Scientist: The binder covers a run of strands on the target, a DUF3247 family protein from Xanthomonadaceae, along with nearby loops and a patch of helix.

The target sequence is MSKYADAVHTDPETIAALQAWLPHLPEQAQVLVLLDDGTQVSGTVSVRPTLQTFRDHHEHEGINGVLRLDDLLDPAQQHYIWLDRIREVQPLAPAS

The starting antibody Fv is VH: DVQLQESGPSLVKPSQTLSLTCSVTGDSIGSGIWSWIRKFPGNRLEYMGYVGIFGRTYYNPSLKSRISITRDTSKNQYYLDLNSVTTEDTATYYCANLALDYWGQGTLVTVSA VL: DIVLTQSPATLSVTPGNSVSLSCRASQSVNKKLHWYQQKSHESPRLLIKYSLMRESGIPSRFRGRGRGTRFRLSINSVETEDFGMYFCQQGDIVPPTFGGGTKLEIK

Predicted structure:
Amino acid sequence: MSKYADAVHTDPETIAALQAWLPHLPEQAQVLVLLDDGTQVSGTVSVRPTLQTFRDHHEHEGINGVLRLDDLLDPAQQHYIWLDRIREVQPLAPAS
Amino acid sequence: DVQLQESGPSLVKPSQTLSLTCSVTGDSIGSGIWSWIRKFPGNRLEYMGYVGIFGRTYYNPSLKSRISITRDTSKNQYYLDLNSVTTEDTATYYCANLALDYWGQGTLVTVSA
Amino acid sequence: DIVLTQSPATLSVTPGNSVSLSCRASQSVNKKLHWYQQKSHESPRLLIKYSLMRESGIPSRFRGRGRGTRFRLSINSVETEDFGMYFCQQGDIVPPTFGGGTKLEIK
């Protein structure tokens, strides 16, 4: 069964940009993620995301990835974030 | 731990450019999102903008094309330039990270003829 | 932008008494509402993050609560070092925005 995404990417420059987020999202890191709509989501990276092949809703194949964050306040709540929706990533201080 | 320190002139004349430096110690600025905030007389706080991990910026629309935030990762510093200042830009300016859990001590900048 | 409205603007209290400060948001910010203390000639100090989490080193007399659009900061048995300005700040949507502040002063 094909995995579907709202957007997929085939151009090398965009794929490189998606890949550039991965070192900032190591497993168990606490991060603040700023989304392209201005929303801020804070949580713990449950597993380091990977780039994978998806299909869009027009059946075009391309690259994207999914970040799962366990919410900072309620770890039972998960956030699933497409890597191409990420505007910025900030590590949260360990003392917090 | 992470510490931020503002530096720059305390007095700027109208129509000039206000230029400030934030020096960061205890972490690399290349791995974070770094902000400028100002507090006006009367205690109103305004978020001015940020520079992010890859050098991308956000500027508050209230400042439009007057603001520029840049960084120099080799010096571990980031900068504010605010063009064409007026007396209404008199404020205490702070550097901070985007999460606003680290703040500099602030620097008062007065715009006066 | 999300508007935060703090009330009251000024709160006069005798040390040892308790107070409650209010912050209302123009739209839901879920629990992404933070409280800062700022004393004269100092930078803002983060007290409470995410509505209810005390920052390290903050006394237990400070308590936050609320969600959505209505938030409160309580200070039980106010001490002399607690006088100053208090700001709420939303961290849900960029740009971060701040309330107008509540001045806590000695009665």

Colleague: Every structure and binding effect here is a computer prediction, not a measurement. Numbering is sequential along each chain.

Scientist: If light-chain P to Y at position 96 were the only difference from the starting design, would predicted binding remain the same?

Colleague: No, it would decrease. The CDR-L3 proline only grazes target Q40, while tyrosine hydrogen-bonds to it. Other contacts form too, but packing on target Q40, V89 and Q90 is lost elsewhere, suggesting that the bulky ring unsettles its neighbors.

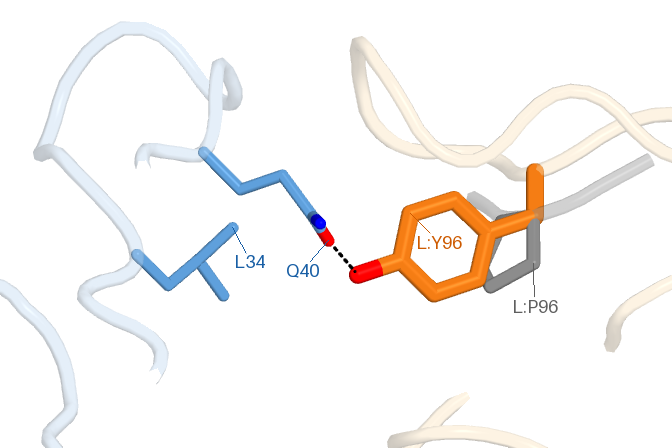
Light-chain P to Y at position 96 near target L34 and Q40, with the old side chain gray, the new one orange and target residues blue. Dashes in these pictures mark polar contacts in a single prediction; the text counts only contacts that most of the models share.

Scientist: Does light-chain L to I at position 52 give better predicted affinity than the incumbent, our best design so far?

Colleague: No, about equal affinity. This CDR-L2 leucine has no stable contact, and isoleucine rests against target L73 without evident benefit. Leucine stays.

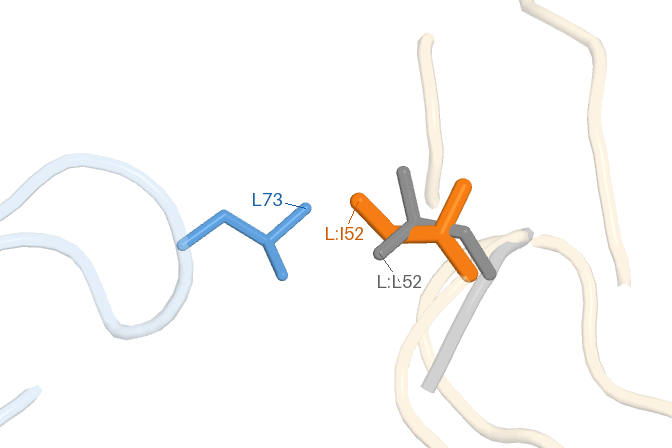
Light-chain L to I at position 52 beside target L73.

Scientist: In what direction, if any, would heavy-chain S to G at position 31 with light-chain Y to H at position 50 move binding?

Colleague: Downward, as modelled. Heavy-chain position 31 skims the target either way. Light-chain Y50 hydrogen-bonds to target S42 and packs against S42, L72 and L73, whereas the smaller histidine keeps only L73, which may explain the drop.

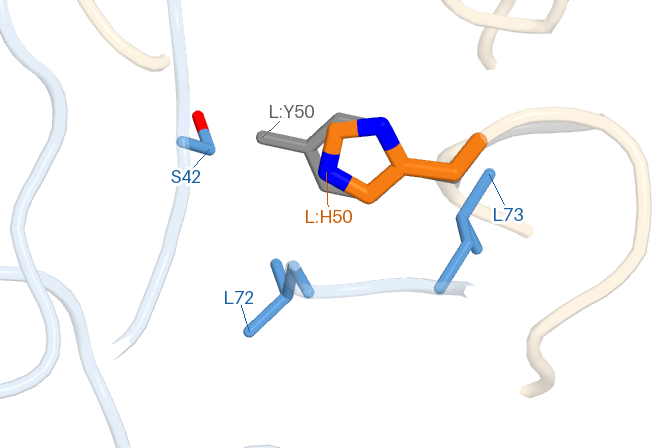
Light-chain Y to H at position 50 with target S42, L72 and L73.

Scientist: Would predicted binding hold with heavy-chain I to F at position 33 and L to T at position 98, plus light-chain Y to W at position 50?

Colleague: No, it would decrease, and the binder docks differently. The old residues engage target E88 to Q90 and the S42 patch. Now phenylalanine meets target I15, Q19, L51 and I63, threonine meets P12, and tryptophan E13 and A17. The larger rings may not fit the original site.

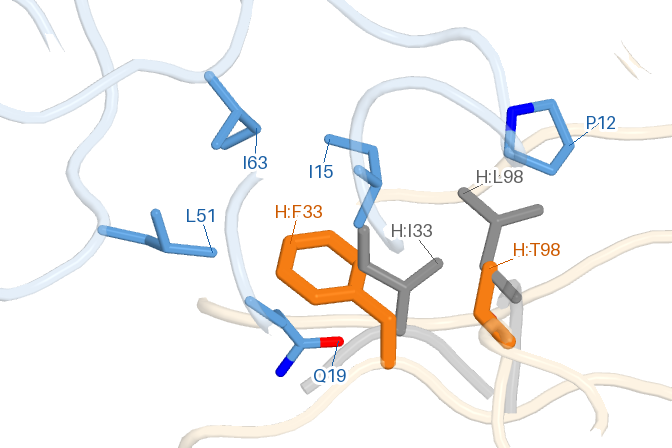
Heavy-chain I to F at position 33 and L to T at position 98, with the old binder overlaid on the new pose, near target P12, I15, Q19, L51 and I63.

Scientist: Do heavy-chain G to S at position 52 and F to Y at position 54 improve predicted affinity?

Colleague: No, much poorer affinity. In CDR-H2, serine hydrogen-bonds to target E88, which glycine hardly reaches. Tyrosine keeps phenylalanine's packing on target W21 but trades packing on A20 for a backbone hydrogen bond. Heavy-chain I53 loses its backbone bond to E88, and both it and heavy-chain I33 leave target V89, so the new bonds seem to displace more useful contacts.

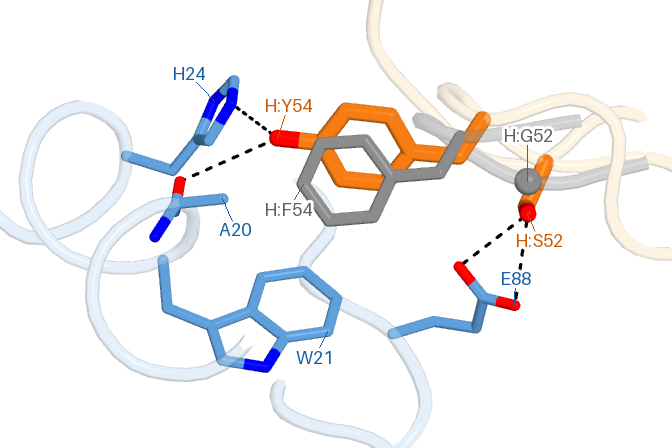
Heavy-chain F to Y at position 54 and G to S at position 52 near target A20, W21, H24 and E88.

Scientist: Which way would heavy-chain G to N at position 52 and Y to L at position 102 move binding?

Colleague: Downward, the predictions say. Asparagine also bonds to target E88, and leucine drops tyrosine's faint touch on target A93. Despite new hydrogen bonds elsewhere, the same three contacts disappear as last round, hinting that a side chain at position 52 crowds the loop.

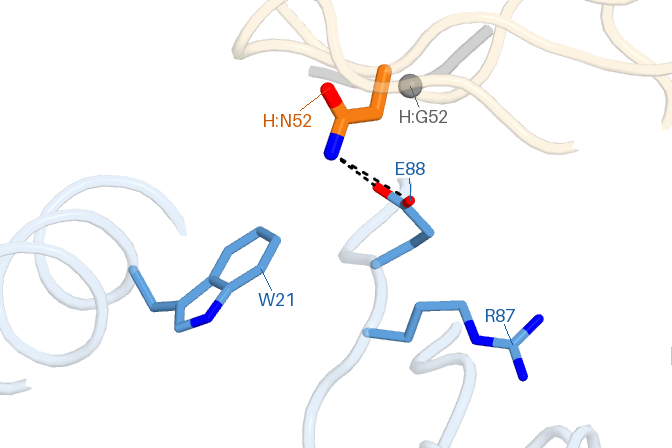
Heavy-chain G to N at position 52 with target W21, R87 and E88.

Scientist: With heavy-chain N to A at position 97 and light-chain G to D at position 91, would predicted binding stay the same?

Colleague: No, it would fall sharply. The asparagine packs against target Q90 and the glycine lies near target Q40, but the variant has no reliable pose. Lost packing or a crowded charge could be responsible.

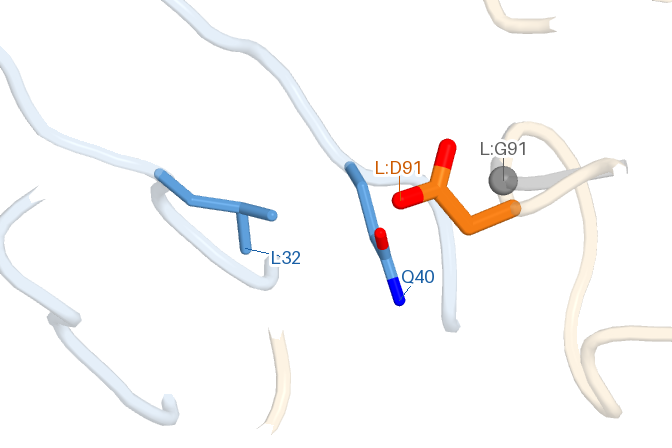
Light-chain G to D at position 91 near target L32 and Q40.

Scientist: Do heavy-chain G to Q at position 32 and I to L at position 53 give better predicted affinity?

Colleague: Yes, better affinity, and both enter the incumbent. Where glycine only brushes target P91, the CDR-H1 glutamine packs on it and hydrogen-bonds to target Q90. Heavy-chain I33 also gains a backbone bond to Q90. Leucine preserves isoleucine's contacts with target H24, E88 and V89. Glutamine's reach is a plausible cause, though neither mutation is tested alone.

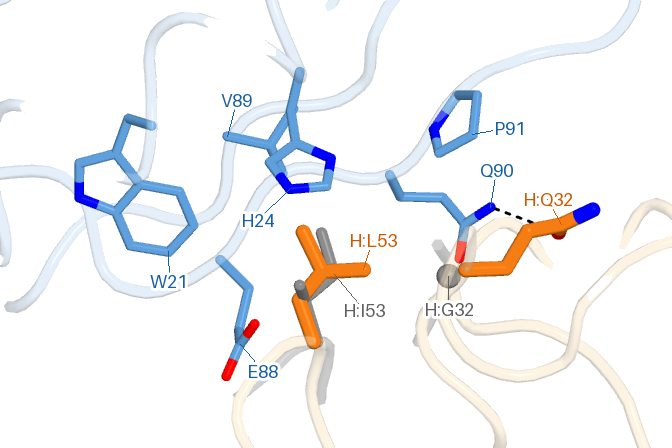
Heavy-chain I to L at position 53 and G to Q at position 32 with target W21, H24 and E88 to P91.

Scientist: Where would heavy-chain F to L at position 54 and R to M at position 56, plus light-chain D to F at position 92, take predicted binding?

Colleague: Steeply downward. Leucine keeps target W21 but loses A20, and methionine scarcely reaches target R87, against which arginine packs despite their like charges. Light-chain position 92 retains its backbone bond to target Q40, so I suspect the heavy-chain losses.

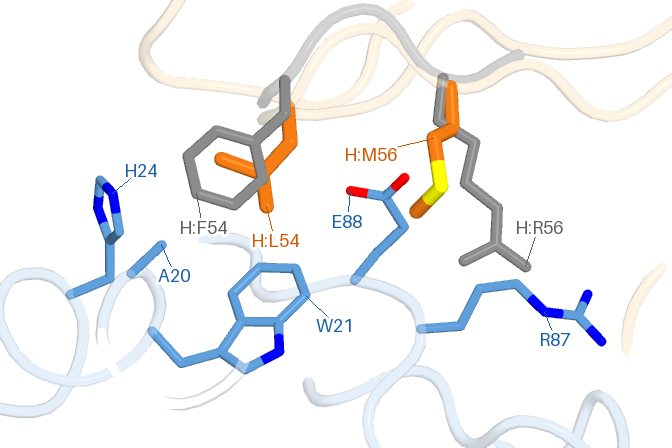
Heavy-chain F to L at position 54 and R to M at position 56 near target A20, W21, H24, R87 and E88.

Scientist: If heavy-chain L to H at position 53 were the only difference, would predicted binding remain the same?

Colleague: Yes, about the same. Histidine exchanges packing on target H24 and V89 for packing on W21 and a hydrogen bond to the V89 backbone, keeping the backbone bond to E88. The trade looks even, and leucine stays.

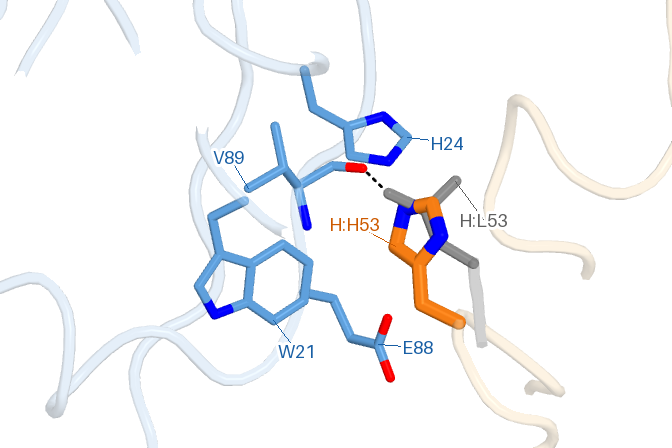
Heavy-chain L to H at position 53 with target W21, H24, E88 and V89.

Scientist: Does heavy-chain I to V at position 33 improve predicted affinity?

Colleague: Yes, better affinity, so valine is carried forward. It keeps the packing on target E88 and the backbone bond to Q90, but no longer packs on Q90. The contacts don't explain the gain; perhaps a shorter hydrophobic side chain sits more easily against the strand.

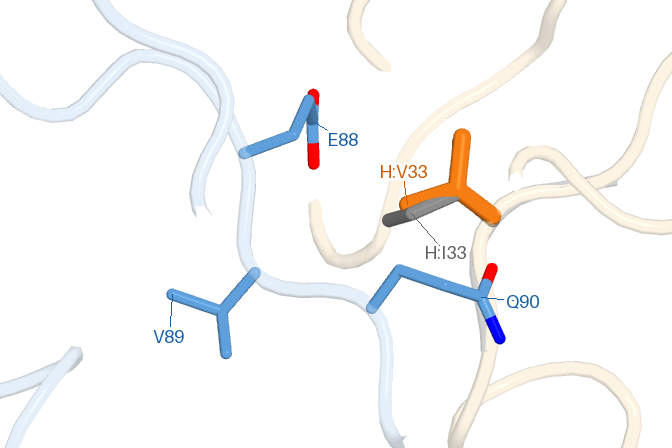
Heavy-chain I to V at position 33 beside target E88, V89 and Q90.

Scientist: In what direction would heavy-chain G to V at position 52, R to K at position 56 and Y to H at position 102 move predicted binding?

Colleague: Far downward. In the incumbent, these residues lie by target E88, R87 and A93 respectively, with arginine bonding to the R87 backbone. The variant yields no trustworthy pose, so crowding at position 52 is only a guess.

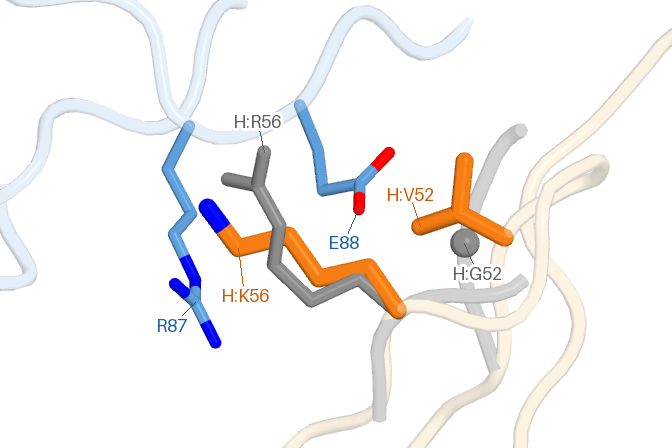
Heavy-chain R to K at position 56 and G to V at position 52, overlaid on the incumbent's pose, near target R87 and E88.

Scientist: Would predicted binding be unchanged by heavy-chain V to T at position 33, F to S at position 54 and R to Q at position 56?

Colleague: No, it would decrease greatly. Threonine swaps packing on target E88 for a hydrogen bond, serine loses target A20 and W21, and glutamine gives up target R87. One polar bond apparently cannot replace that much packing.

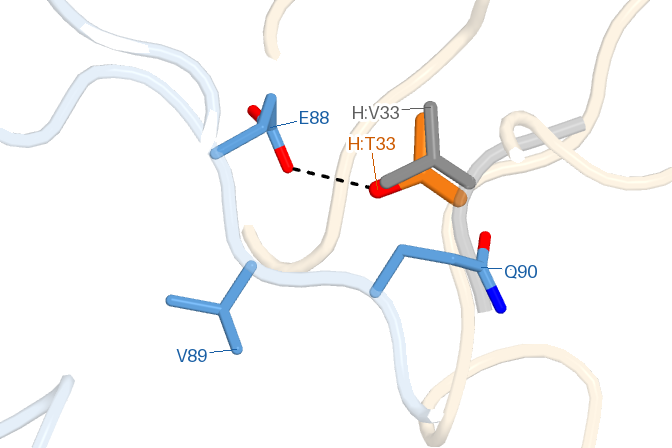
Heavy-chain V to T at position 33 with target E88, V89 and Q90.

Scientist: Is predicted affinity better with heavy-chain L to I at position 98 and Y to F at position 102, plus light-chain L to I at position 52?

Colleague: No, much poorer. The incumbent's residues contact target Q90, A93 and L73 respectively, while the variant's placement is uncertain. The light-chain mutation is neutral alone in an earlier round, which points toward the CDR-H3 pair. Branching near the backbone at position 98 might disturb its backbone bond to Q90.

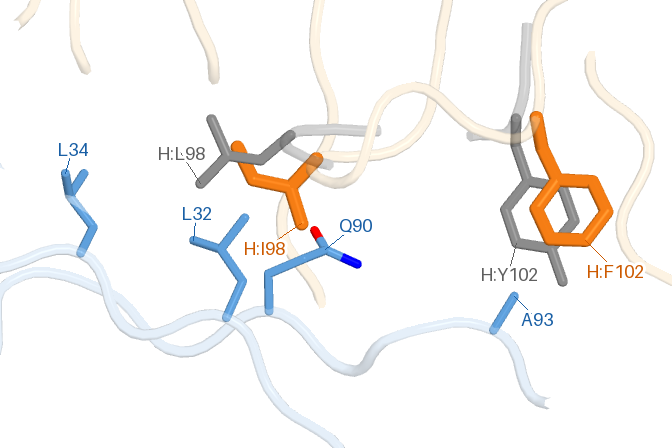
Heavy-chain L to I at position 98 and Y to F at position 102, overlaid on the incumbent's pose, near target L32, L34, Q90 and A93.

Scientist: Which way would heavy-chain F to W at position 54 and Y to W at position 102, plus light-chain S to T at position 56, move predicted binding?

Colleague: Downward. Tryptophan at 54 still covers target A20 and W21, but the one at 102 loses target A93. Threonine packs on target S96, which serine only skims, and heavy-chain R56 gains a salt bridge to target E88. However, heavy-chain Q32 and L53 lose packing on target Q90 and V89, so the extra bulk may shift the loops.

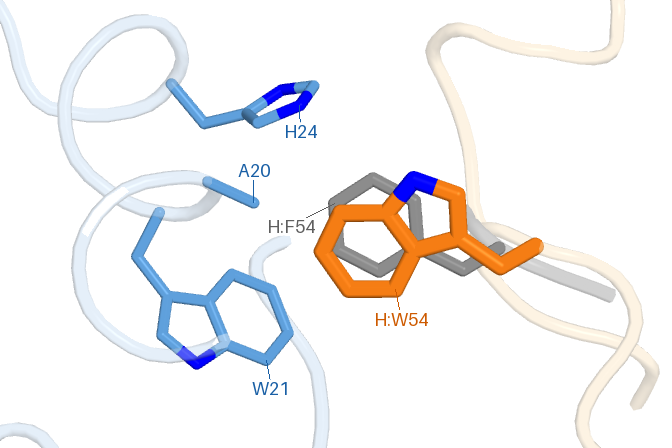
Heavy-chain F to W at position 54 with target A20, W21 and H24.

Scientist: If heavy-chain G to Y at position 52 and light-chain I to Y at position 93 were the only differences, would predicted binding hold?

Colleague: No, it would drop steeply. The glycine sits by target E88 and the isoleucine packs on target T39, but no dependable pose emerges with the tyrosines. This again fits a shortage of room at heavy-chain position 52.

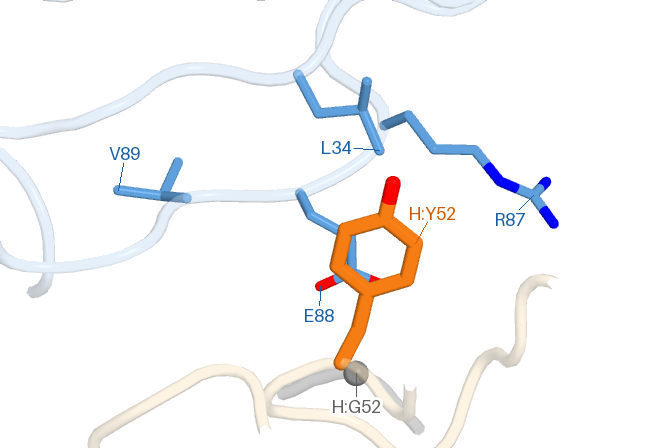
Heavy-chain G to Y at position 52, overlaid on the incumbent's pose, near target L34, R87, E88 and V89.

Scientist: Do light-chain K to Y at position 31, D to Y at position 92 and I to K at position 93 give better predicted affinity?

Colleague: Yes, better affinity, and all three are kept. In CDR-L1, tyrosine replaces lysine's salt bridge to target D71 with a hydrogen bond and packing, while retaining L73. Y92 keeps the backbone bond to target Q40 and adds packing on T39, as position 93 shifts from T39 to G38. Broader aromatic contact may help, but no single mutation can take the credit.

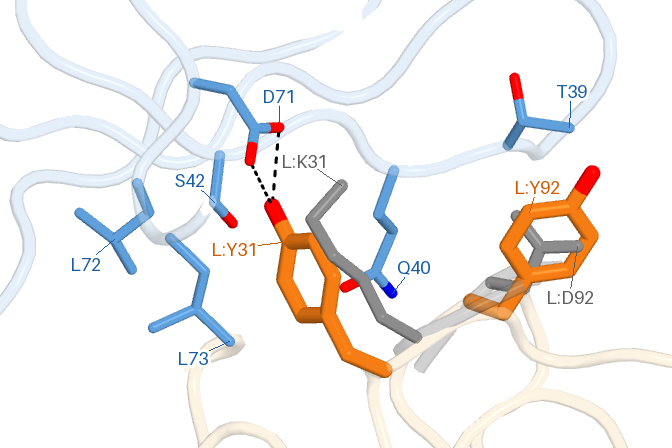
Light-chain K to Y at position 31 and D to Y at position 92 with target T39, Q40, S42, D71, L72 and L73.

Scientist: Which design comes out best overall?

Colleague: That one, with a confidently modelled interface and far better predicted binding than the start. It carries heavy-chain Q32, V33 and L53 and light-chain Y31, Y92 and K93.

Its sequence is VH: DVQLQESGPSLVKPSQTLSLTCSVTGDSIGSQVWSWIRKFPGNRLEYMGYVGLFGRTYYNPSLKSRISITRDTSKNQYYLDLNSVTTEDTATYYCANLALDYWGQGTLVTVSA VL: DIVLTQSPATLSVTPGNSVSLSCRASQSVNYKLHWYQQKSHESPRLLIKYSLMRESGIPSRFRGRGRGTRFRLSINSVETEDFGMYFCQQGYKVPPTFGGGTKLEIK

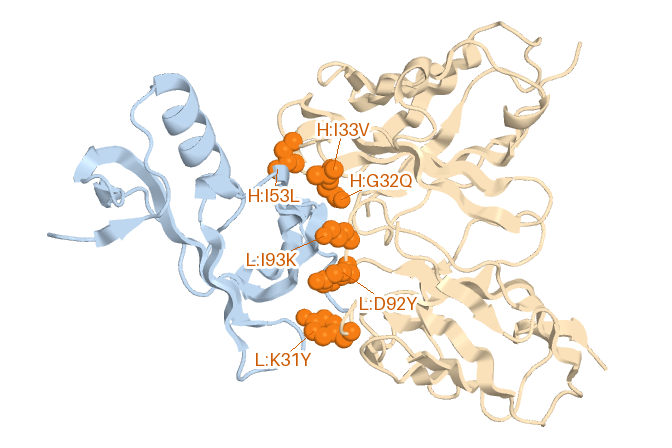
The whole final complex, with the target pale blue, the binder pale orange and side chains that differ from the start as orange spheres.

Scientist: So what does this target want from a binder?

Colleague: The predictions favor a close fit along two stretches of backbone. Target E88 to Q90 takes backbone hydrogen bonds from heavy-chain V33, L53 and L98, and target G38 to Q40 from light-chain Y92 and V94. On the heavy chain, they favor a long polar side chain at 32, a small hydrophobic one at 33, leucine or histidine at 53, phenylalanine at 54 over target A20 and W21, and arginine at 56 against target R87. On the light chain, they favor tyrosines at 31 and 50, covering target D71 to L73 and S42, and at 92 over T39.

They disfavor replacing heavy-chain G52, F54, R56 or the CDR-H3 residues tried, though that evidence comes from combined mutations, and they disfavor tyrosine at light-chain position 96. Above all, they argue against adding a hydrogen bond at the expense of the surrounding packing.